# Nanobody Mutations at the Surface of a DUF6881 Domain

A tryptophan, carried on a strand near the N terminus, is the bulkiest residue of the site examined here. It belongs to a DUF6881 domain-containing protein from Pseudoduganella, where it lies among aliphatic side chains and charged loops. The binder was a 114-residue nanobody. Every structure described below, like every gain, loss or tie, was estimated by computation rather than measured.

Target sequence: MIYVDVLWLHTDDALPVRIVSELDAQRYEVRKLEFFRTRGVGFAESDFAFGSTELDPAPVPELPQINADTRRHGAEISAQEFEALWRQYASA

Starting nanobody: QVQLVESGGGLVQVGGSLRLSCVVSGSFTGVNGIGWYRQAPGKRREMVADIKSDGTANYAGSVKGRFTISRDNAKKTSYLQMNNVKPEDTGVYYCRLEVFPSYWGQGTQVTVSS

Residues are numbered sequentially along each chain, without an antibody numbering scheme. In the starting model, Phe100 of the nanobody's CDR3 loop lay against target Val6, Ile19, Val60, Pro61 and Ile66, and made a backbone hydrogen bond to target Arg72. Beside it, Pro101 touched target Trp8 and Ile19, while Ser102 and framework Trp104 hydrogen-bonded to target Asp56. Each mutant was made from, and compared with, the best design so far, termed the template.

## 1. Positions 29 and 101

Mutating threonine 29 to aspartate in CDR1 and proline 101 to lysine in CDR3 lowered predicted affinity. Lys101 left target Trp8 and Ile19 for Pro16 and a salt bridge with Glu34, while Asp29 only grazed the target. The nanobody shifted, and Phe100 lost its bond to target Arg72. The new charge pair apparently did not repay the disruption.

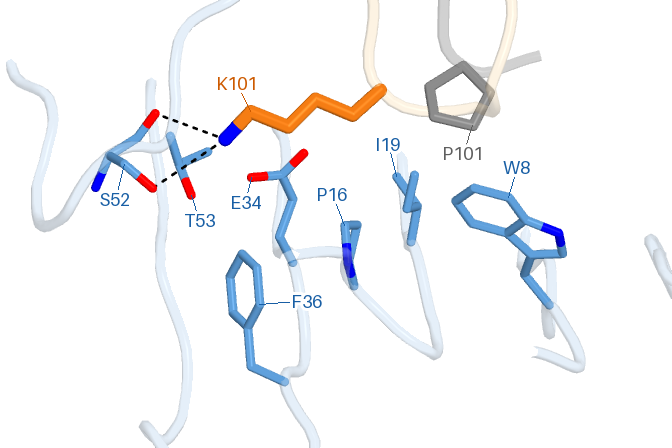
Proline 101 to lysine near target Trp8, Pro16, Ile19 and Glu34, with the old side chain gray, the new one orange and target residues blue. In every panel, a dashed line is a polar contact in that particular model; some don't hold up in repeat predictions, and the text doesn't count them.

## 2. Position 102

Serine 102 to tyrosine was disfavored by the calculation. A hydrogen bond to target Asp56 gave way to packing against Pro61. In the shifted pose, Phe100 lost target Val60 and Ile66, and Pro101 lost Ile19, suggesting that the larger side chain was accommodated at its neighbors' expense.

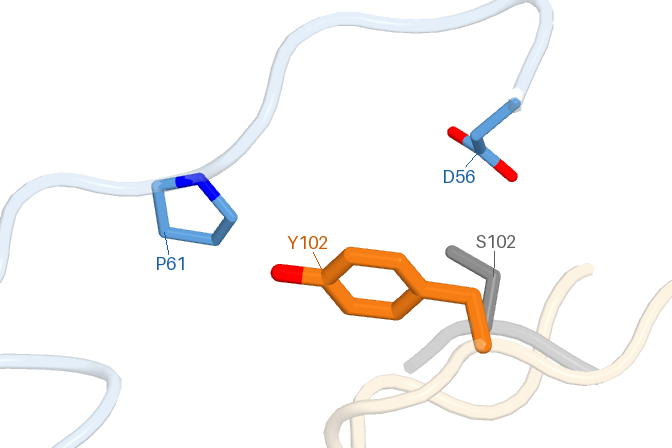
Serine 102 to tyrosine, with target Asp56 and Pro61.

## 3. Positions 99 and 102

Valine 99 to tyrosine with serine 102 to histidine ranked about level with the template. Tyr99 gained packing on target Pro61 and a backbone bond to Arg72, and His102 exchanged target Asp56 for Leu15, Pro16 and a hydrogen bond to Glu34. Phe100, however, withdrew from target Val6, Ile19 and Val60 as the pose moved, so gains and losses may have cancelled.

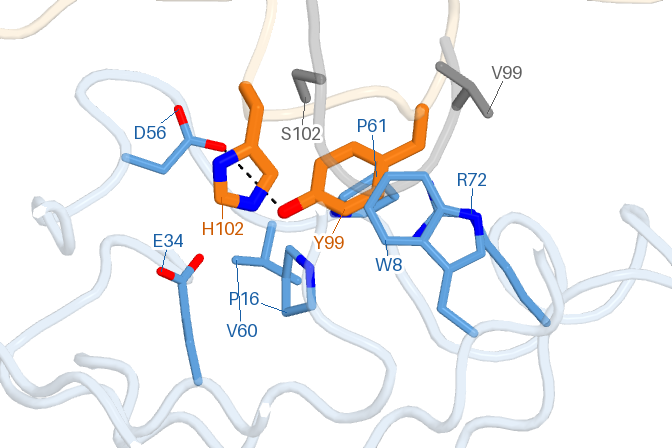
Valine 99 to tyrosine and serine 102 to histidine near target Glu34, Pro61 and Arg72, with the old binder laid onto the new pose.

## 4. Positions 100 and 101

Phenylalanine 100 to tyrosine, combined with proline 101 to phenylalanine, came out far behind in the prediction. No reliable pose emerged. A large aromatic replacing the compact proline might have crowded target Trp8 and Ile19, but the effects of the two mutations could not be separated.

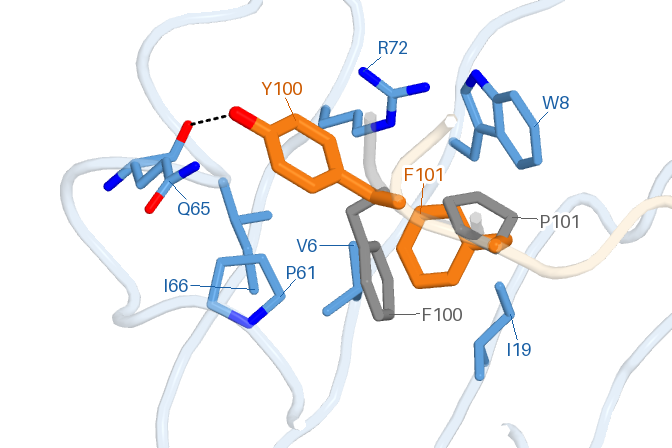
Phenylalanine 100 to tyrosine and proline 101 to phenylalanine, with target Val6, Trp8, Ile19 and Ile66.

## 5. Positions 99 and 102

The mutant carrying valine 99 to isoleucine and serine 102 to tyrosine ranked lower. Its placement was too uncertain for contacts to be read. Val99 had scarcely touched the target, and Tyr102 had already been disfavored alone, making the tyrosine the likelier cause.

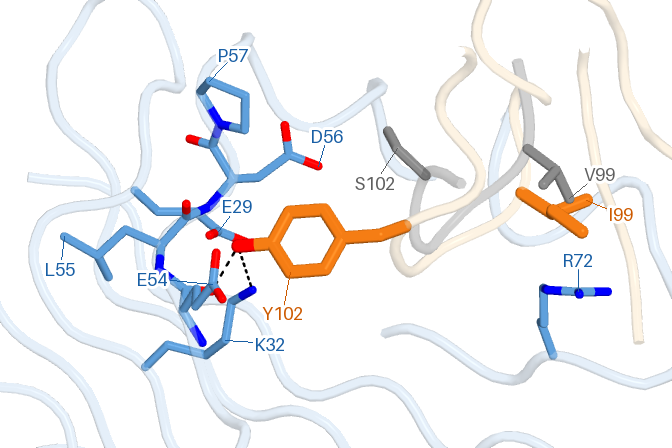
Valine 99 to isoleucine and serine 102 to tyrosine, with target Asp56, Pro57 and Arg72.

## 6. Position 101

With proline 101 to leucine alone, predicted affinity fell sharply. The model could not settle the nanobody on the target. Since leucine is also nonpolar, hydrophobicity seemed insufficient here: proline probably contributed both a compact fit against target Trp8 and Ile19 and a restraint on the loop backbone.

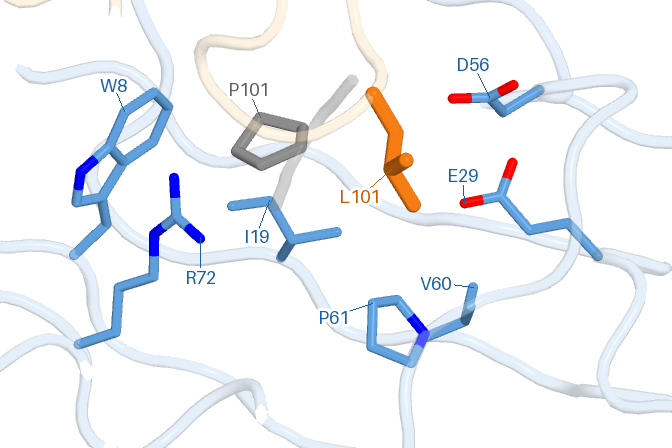
Proline 101 to leucine, with target Trp8, Ile19 and Arg72.

## 7. Positions 29 and 96

Threonine 29 to isoleucine and arginine 96 to glutamate in CDR3 together left predicted affinity about unchanged. Ile29 packed against target Arg71, which threonine had only brushed, while Glu96 largely gave up the arginine's contact with target Ala58. Tolerance of a charge reversal suggested that Arg96 contributed little in this pose, unless the isoleucine compensated.

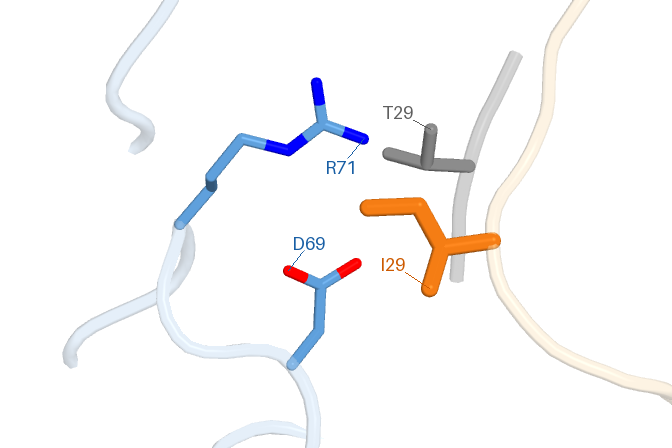
Threonine 29 to isoleucine, with target Asp69 and Arg71.

## 8. Positions 29 and 30

The calculation was essentially indifferent to threonine 29 to alanine paired with glycine 30 to serine. Both original CDR1 residues had only skimmed the target near Asp69, and neither replacement made a lasting contact. There was apparently little to lose.

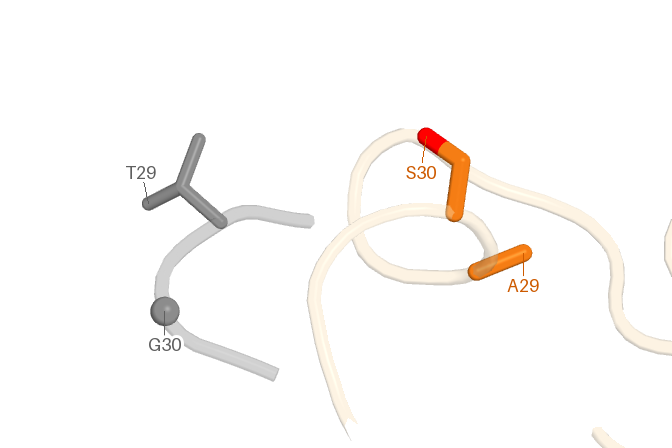
Threonine 29 to alanine and glycine 30 to serine, with the old binder laid onto the new pose and no target residue close enough to draw.

## 9. Positions 100 and 102

Phenylalanine 100 to leucine with serine 102 to proline was strongly disfavored by the calculation. No dependable complex was obtained. The pair removed both the ring that spanned the target's nonpolar patch and the hydroxyl that bonded to target Asp56, and either loss could have mattered.

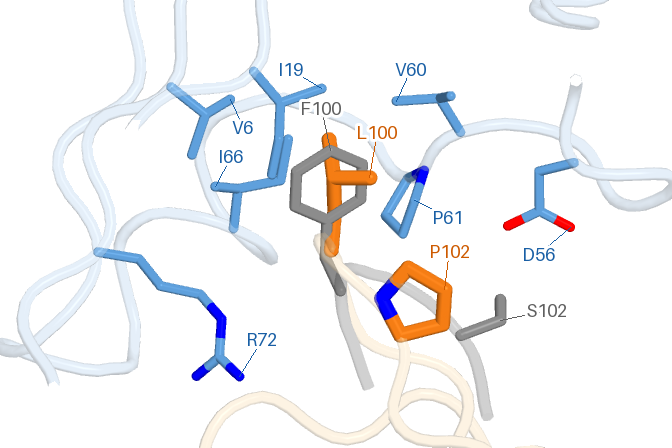
Phenylalanine 100 to leucine and serine 102 to proline, with target Val6, Ile19, Asp56 and Ile66.

## 10. Positions 100 and 102

Phenylalanine 100 to valine, again with serine 102 to proline, came out behind in the prediction. In a shifted pose, Val100 kept target Val6, Ile19, Ile66 and the backbone bond to Arg72, but no longer reached Val60 or Pro61. Pro102 touched target Asp56 without hydrogen bonding, although Arg96 gained a salt bridge there. Incomplete filling of the patch was a plausible cost.

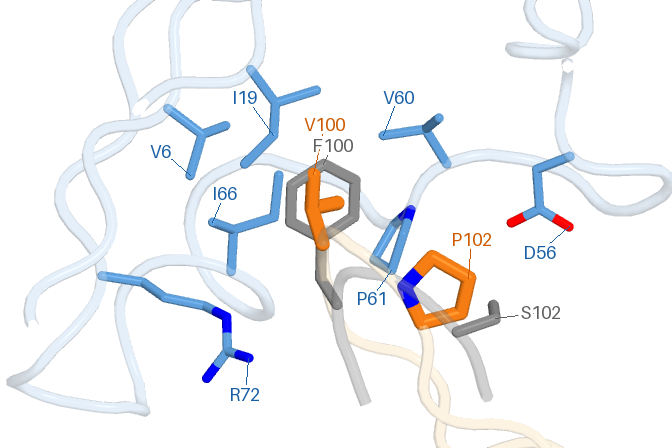
Phenylalanine 100 to valine and serine 102 to proline, with target Ile19, Asp56, Val60 and Pro61.

## 11. Positions 28 and 32

Predicted affinity rose with phenylalanine 28 to valine and asparagine 32 to glutamine, both in CDR1. Val28 packed against target Asp69, whereas phenylalanine had made no stable contact. Gln32, longer by a methylene, packed on and hydrogen-bonded to target Gln65, which asparagine had barely reached. As the pose adjusted, Thr29 gained a backbone bond to target Asp69 and Trp104 lost its bond to Asp56. The pair seemingly drew CDR1 into the interface, and this mutant became the template.

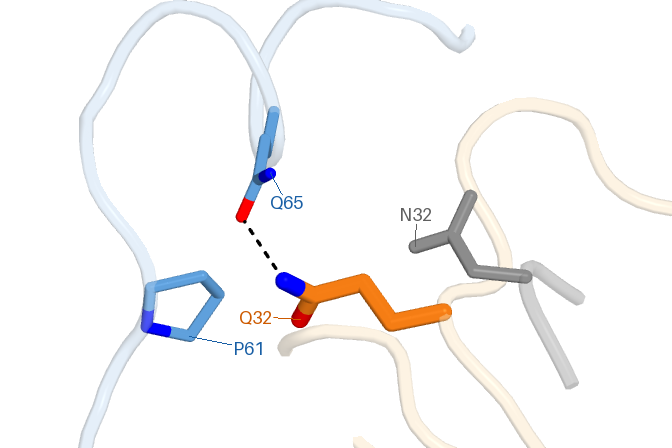
Asparagine 32 to glutamine, with target Pro61 and Gln65.

## 12. Position 29

Threonine 29 to asparagine ranked higher and was carried forward. Both residues packed on target Asp69 and made a backbone bond to it, so local contacts did not explain the gain. Elsewhere, nanobody Tyr103 acquired a hydrogen bond to target Arg72, possibly through a subtle adjustment of the loops.

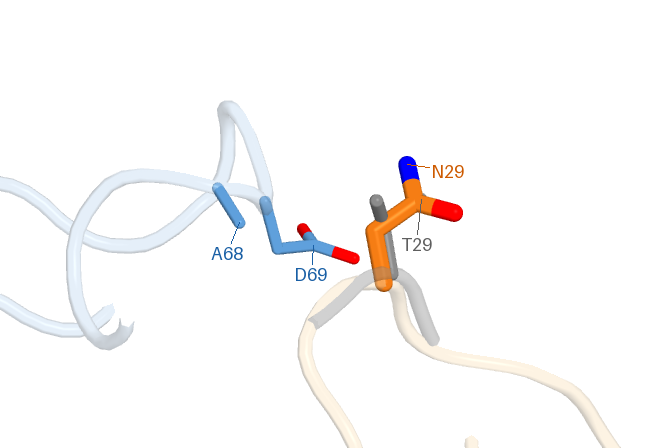
Threonine 29 to asparagine, with target Ala68 and Asp69.

## 13. Positions 100 and 102

Phenylalanine 100 to tyrosine with serine 102 to threonine came out ahead in the prediction and became the template. Tyr100 preserved the ring's nonpolar packing and the backbone bond to target Arg72, and added a hydrogen bond to target Glu29, a natural partner for its hydroxyl. Position 102 by now only grazed target Trp8 and Asp56, with either side chain. The contacts therefore pointed to the tyrosine, although it was not tested alone.

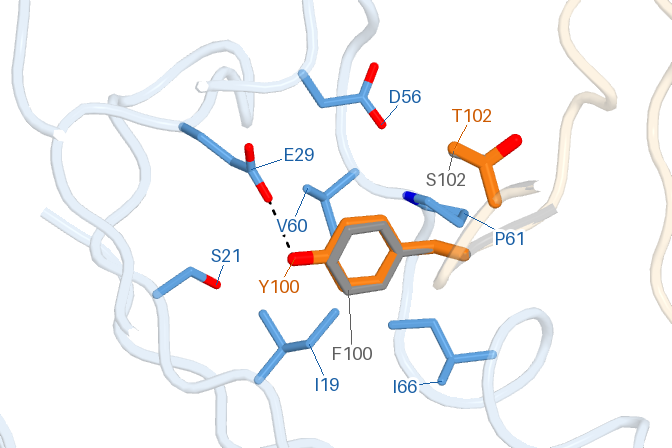
Phenylalanine 100 to tyrosine and serine 102 to threonine, with target Glu29, Asp56, Val60 and Ile66.

## 14. Positions 100 and 103

Returning tyrosine 100 to phenylalanine while changing tyrosine 103 to serine lowered predicted affinity. Phe100 could not bond to target Glu29, and the short Ser103 lost both the packing on target Trp8 and the bond to Arg72. Val28 and Asn29 also detached from target Asp69. Either tyrosine, or both, may have been needed.

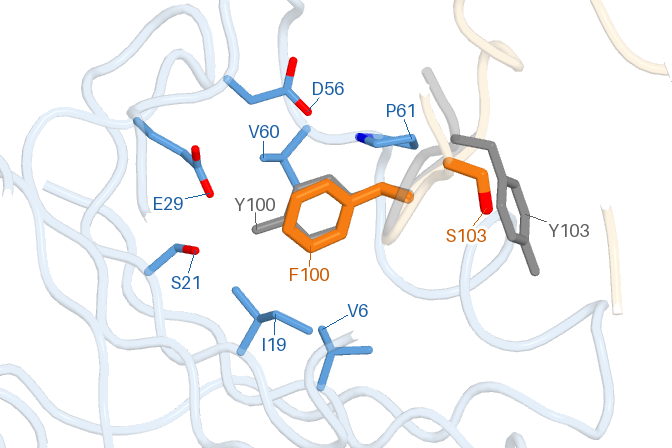
Tyrosine 100 to phenylalanine and tyrosine 103 to serine, with target Val6, Ile19, Glu29 and Val60.

## 15. Positions 100 and 101

Tyrosine 100 to lysine together with proline 101 to isoleucine ranked far lower. The pose was unresolved. Although lysine might in principle pair with target Glu29, it would bring charge into a largely nonpolar patch, and the mutant also lacked the proline that had fitted against target Val6, Trp8, Ile19 and Arg72.

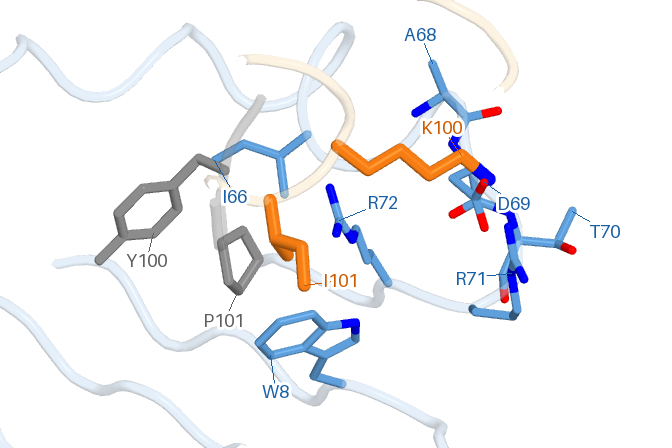
Tyrosine 100 to lysine and proline 101 to isoleucine near target Trp8, Ile66 and Arg72, with the mutant laid onto the earlier design's pose.

## 16. Positions 29 and 100

Asparagine 29 to tyrosine with tyrosine 100 to methionine caused a large fall in predicted affinity. No convincing placement was found. Methionine offered neither a flat ring nor a hydroxyl for target Glu29, and the bulky Tyr29 may have fitted poorly beside target Ala68 and Asp69.

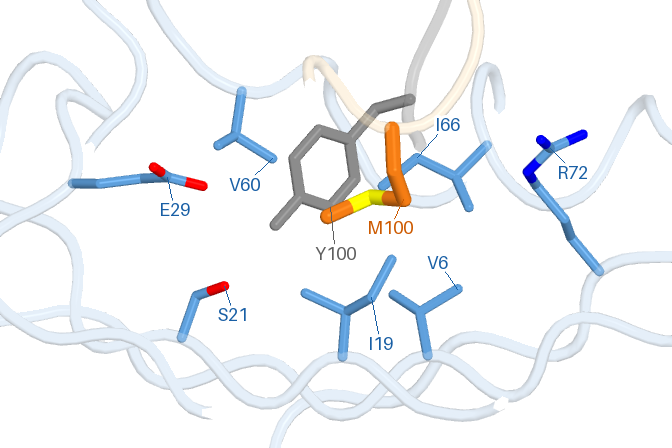
Tyrosine 100 to methionine, with target Val6, Ile19, Glu29 and Ile66.

## 17. Position 27

Serine 27 to glycine in CDR1 roughly tied with the template in the prediction and was not retained. The bond to target Arg71 survived, as expected for a backbone interaction. Val28 and Asn29 lost target Asp69, while Gln1 gained target Asp12, suggesting that the Asp69 contacts were not indispensable.

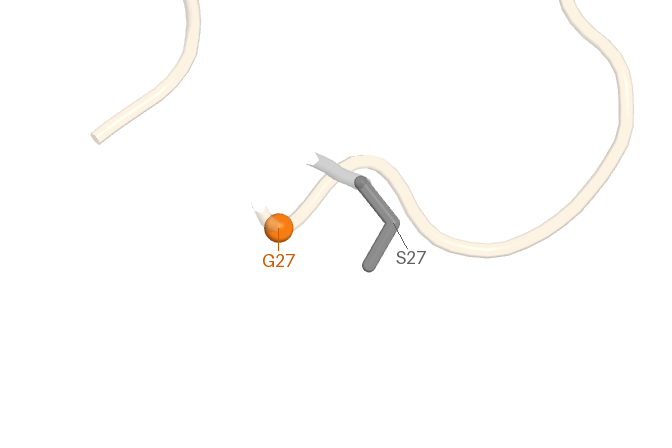
Serine 27 to glycine, with the old binder laid onto the new pose and no target residue close enough to draw.

## 18. Positions 32 and 102

The calculation heavily disfavored glutamine 32 to threonine combined with threonine 102 to isoleucine. The shorter Thr32 hardly reached target Gln65, Ile102 set a nonpolar group against target Asp56, and Tyr100 lost its packing on target Glu29. Reduced reach and a poorly solvated carboxylate could both have contributed.

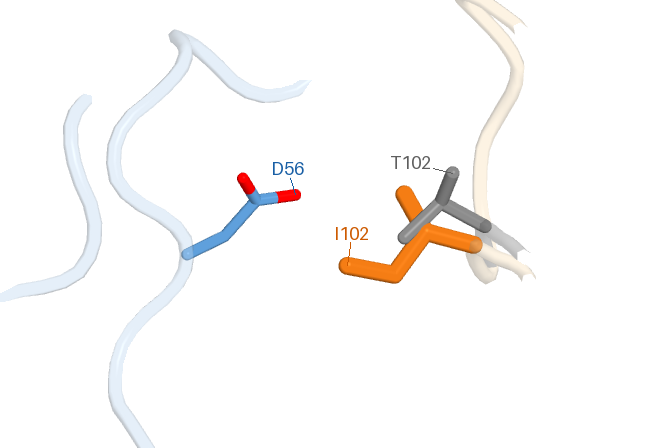
Threonine 102 to isoleucine, with target Asp56.

## The resulting design

Mutant 13 was the best overall, ranking far above the starting nanobody with a confidently predicted interface. It carried phenylalanine 28 to valine, threonine 29 to asparagine, asparagine 32 to glutamine, phenylalanine 100 to tyrosine and serine 102 to threonine.

Final nanobody: QVQLVESGGGLVQVGGSLRLSCVVSGSVNGVQGIGWYRQAPGKRREMVADIKSDGTANYAGSVKGRFTISRDNAKKTSYLQMNNVKPEDTGVYYCRLEVYPTYWGQGTQVTVSS

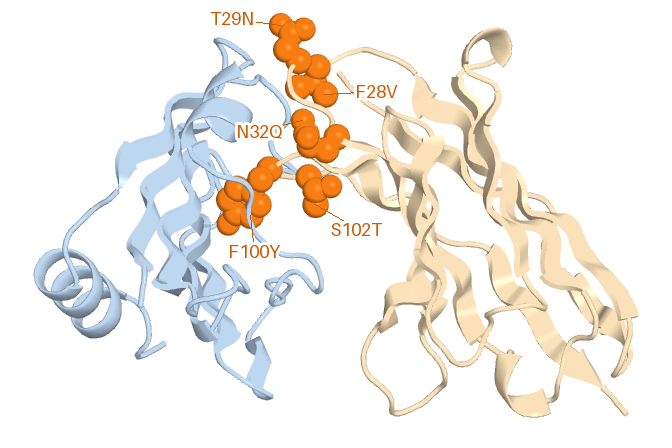
The final complex, with the target pale blue, the binder pale orange and side chains that differ from the start shown as orange spheres.

## What the predictions favor

The predictions favored an interface centered on CDR3. Binder position 100 was best served by an aromatic ring against target Val6, Val60, Pro61 and Ile66, apparently with a hydroxyl for Glu29. Position 101 called for proline against target Trp8 and Ile19, and the backbone at both positions bonded to Arg72. Tyr103 added packing on target Trp8 and a further bond to Arg72, while Arg96 paired with Asp56. Small hydroxyl-bearing residues suited position 102.

In CDR1, the favored combination was valine at 28 and asparagine at 29 beside target Asp69, with glutamine at 32 long enough to reach target Gln65. Framework Tyr37 and Trp104 rested on target Pro57, and Arg44 formed a salt bridge with target Asp47.

The calculations argued most consistently against replacing Pro101 or removing the ring at 100. Tyrosine at 102 was also disfavored, as were mutants with proline or isoleucine there, though these last carried other mutations. New contacts brought no predicted benefit when they came with a loss of the central nonpolar packing.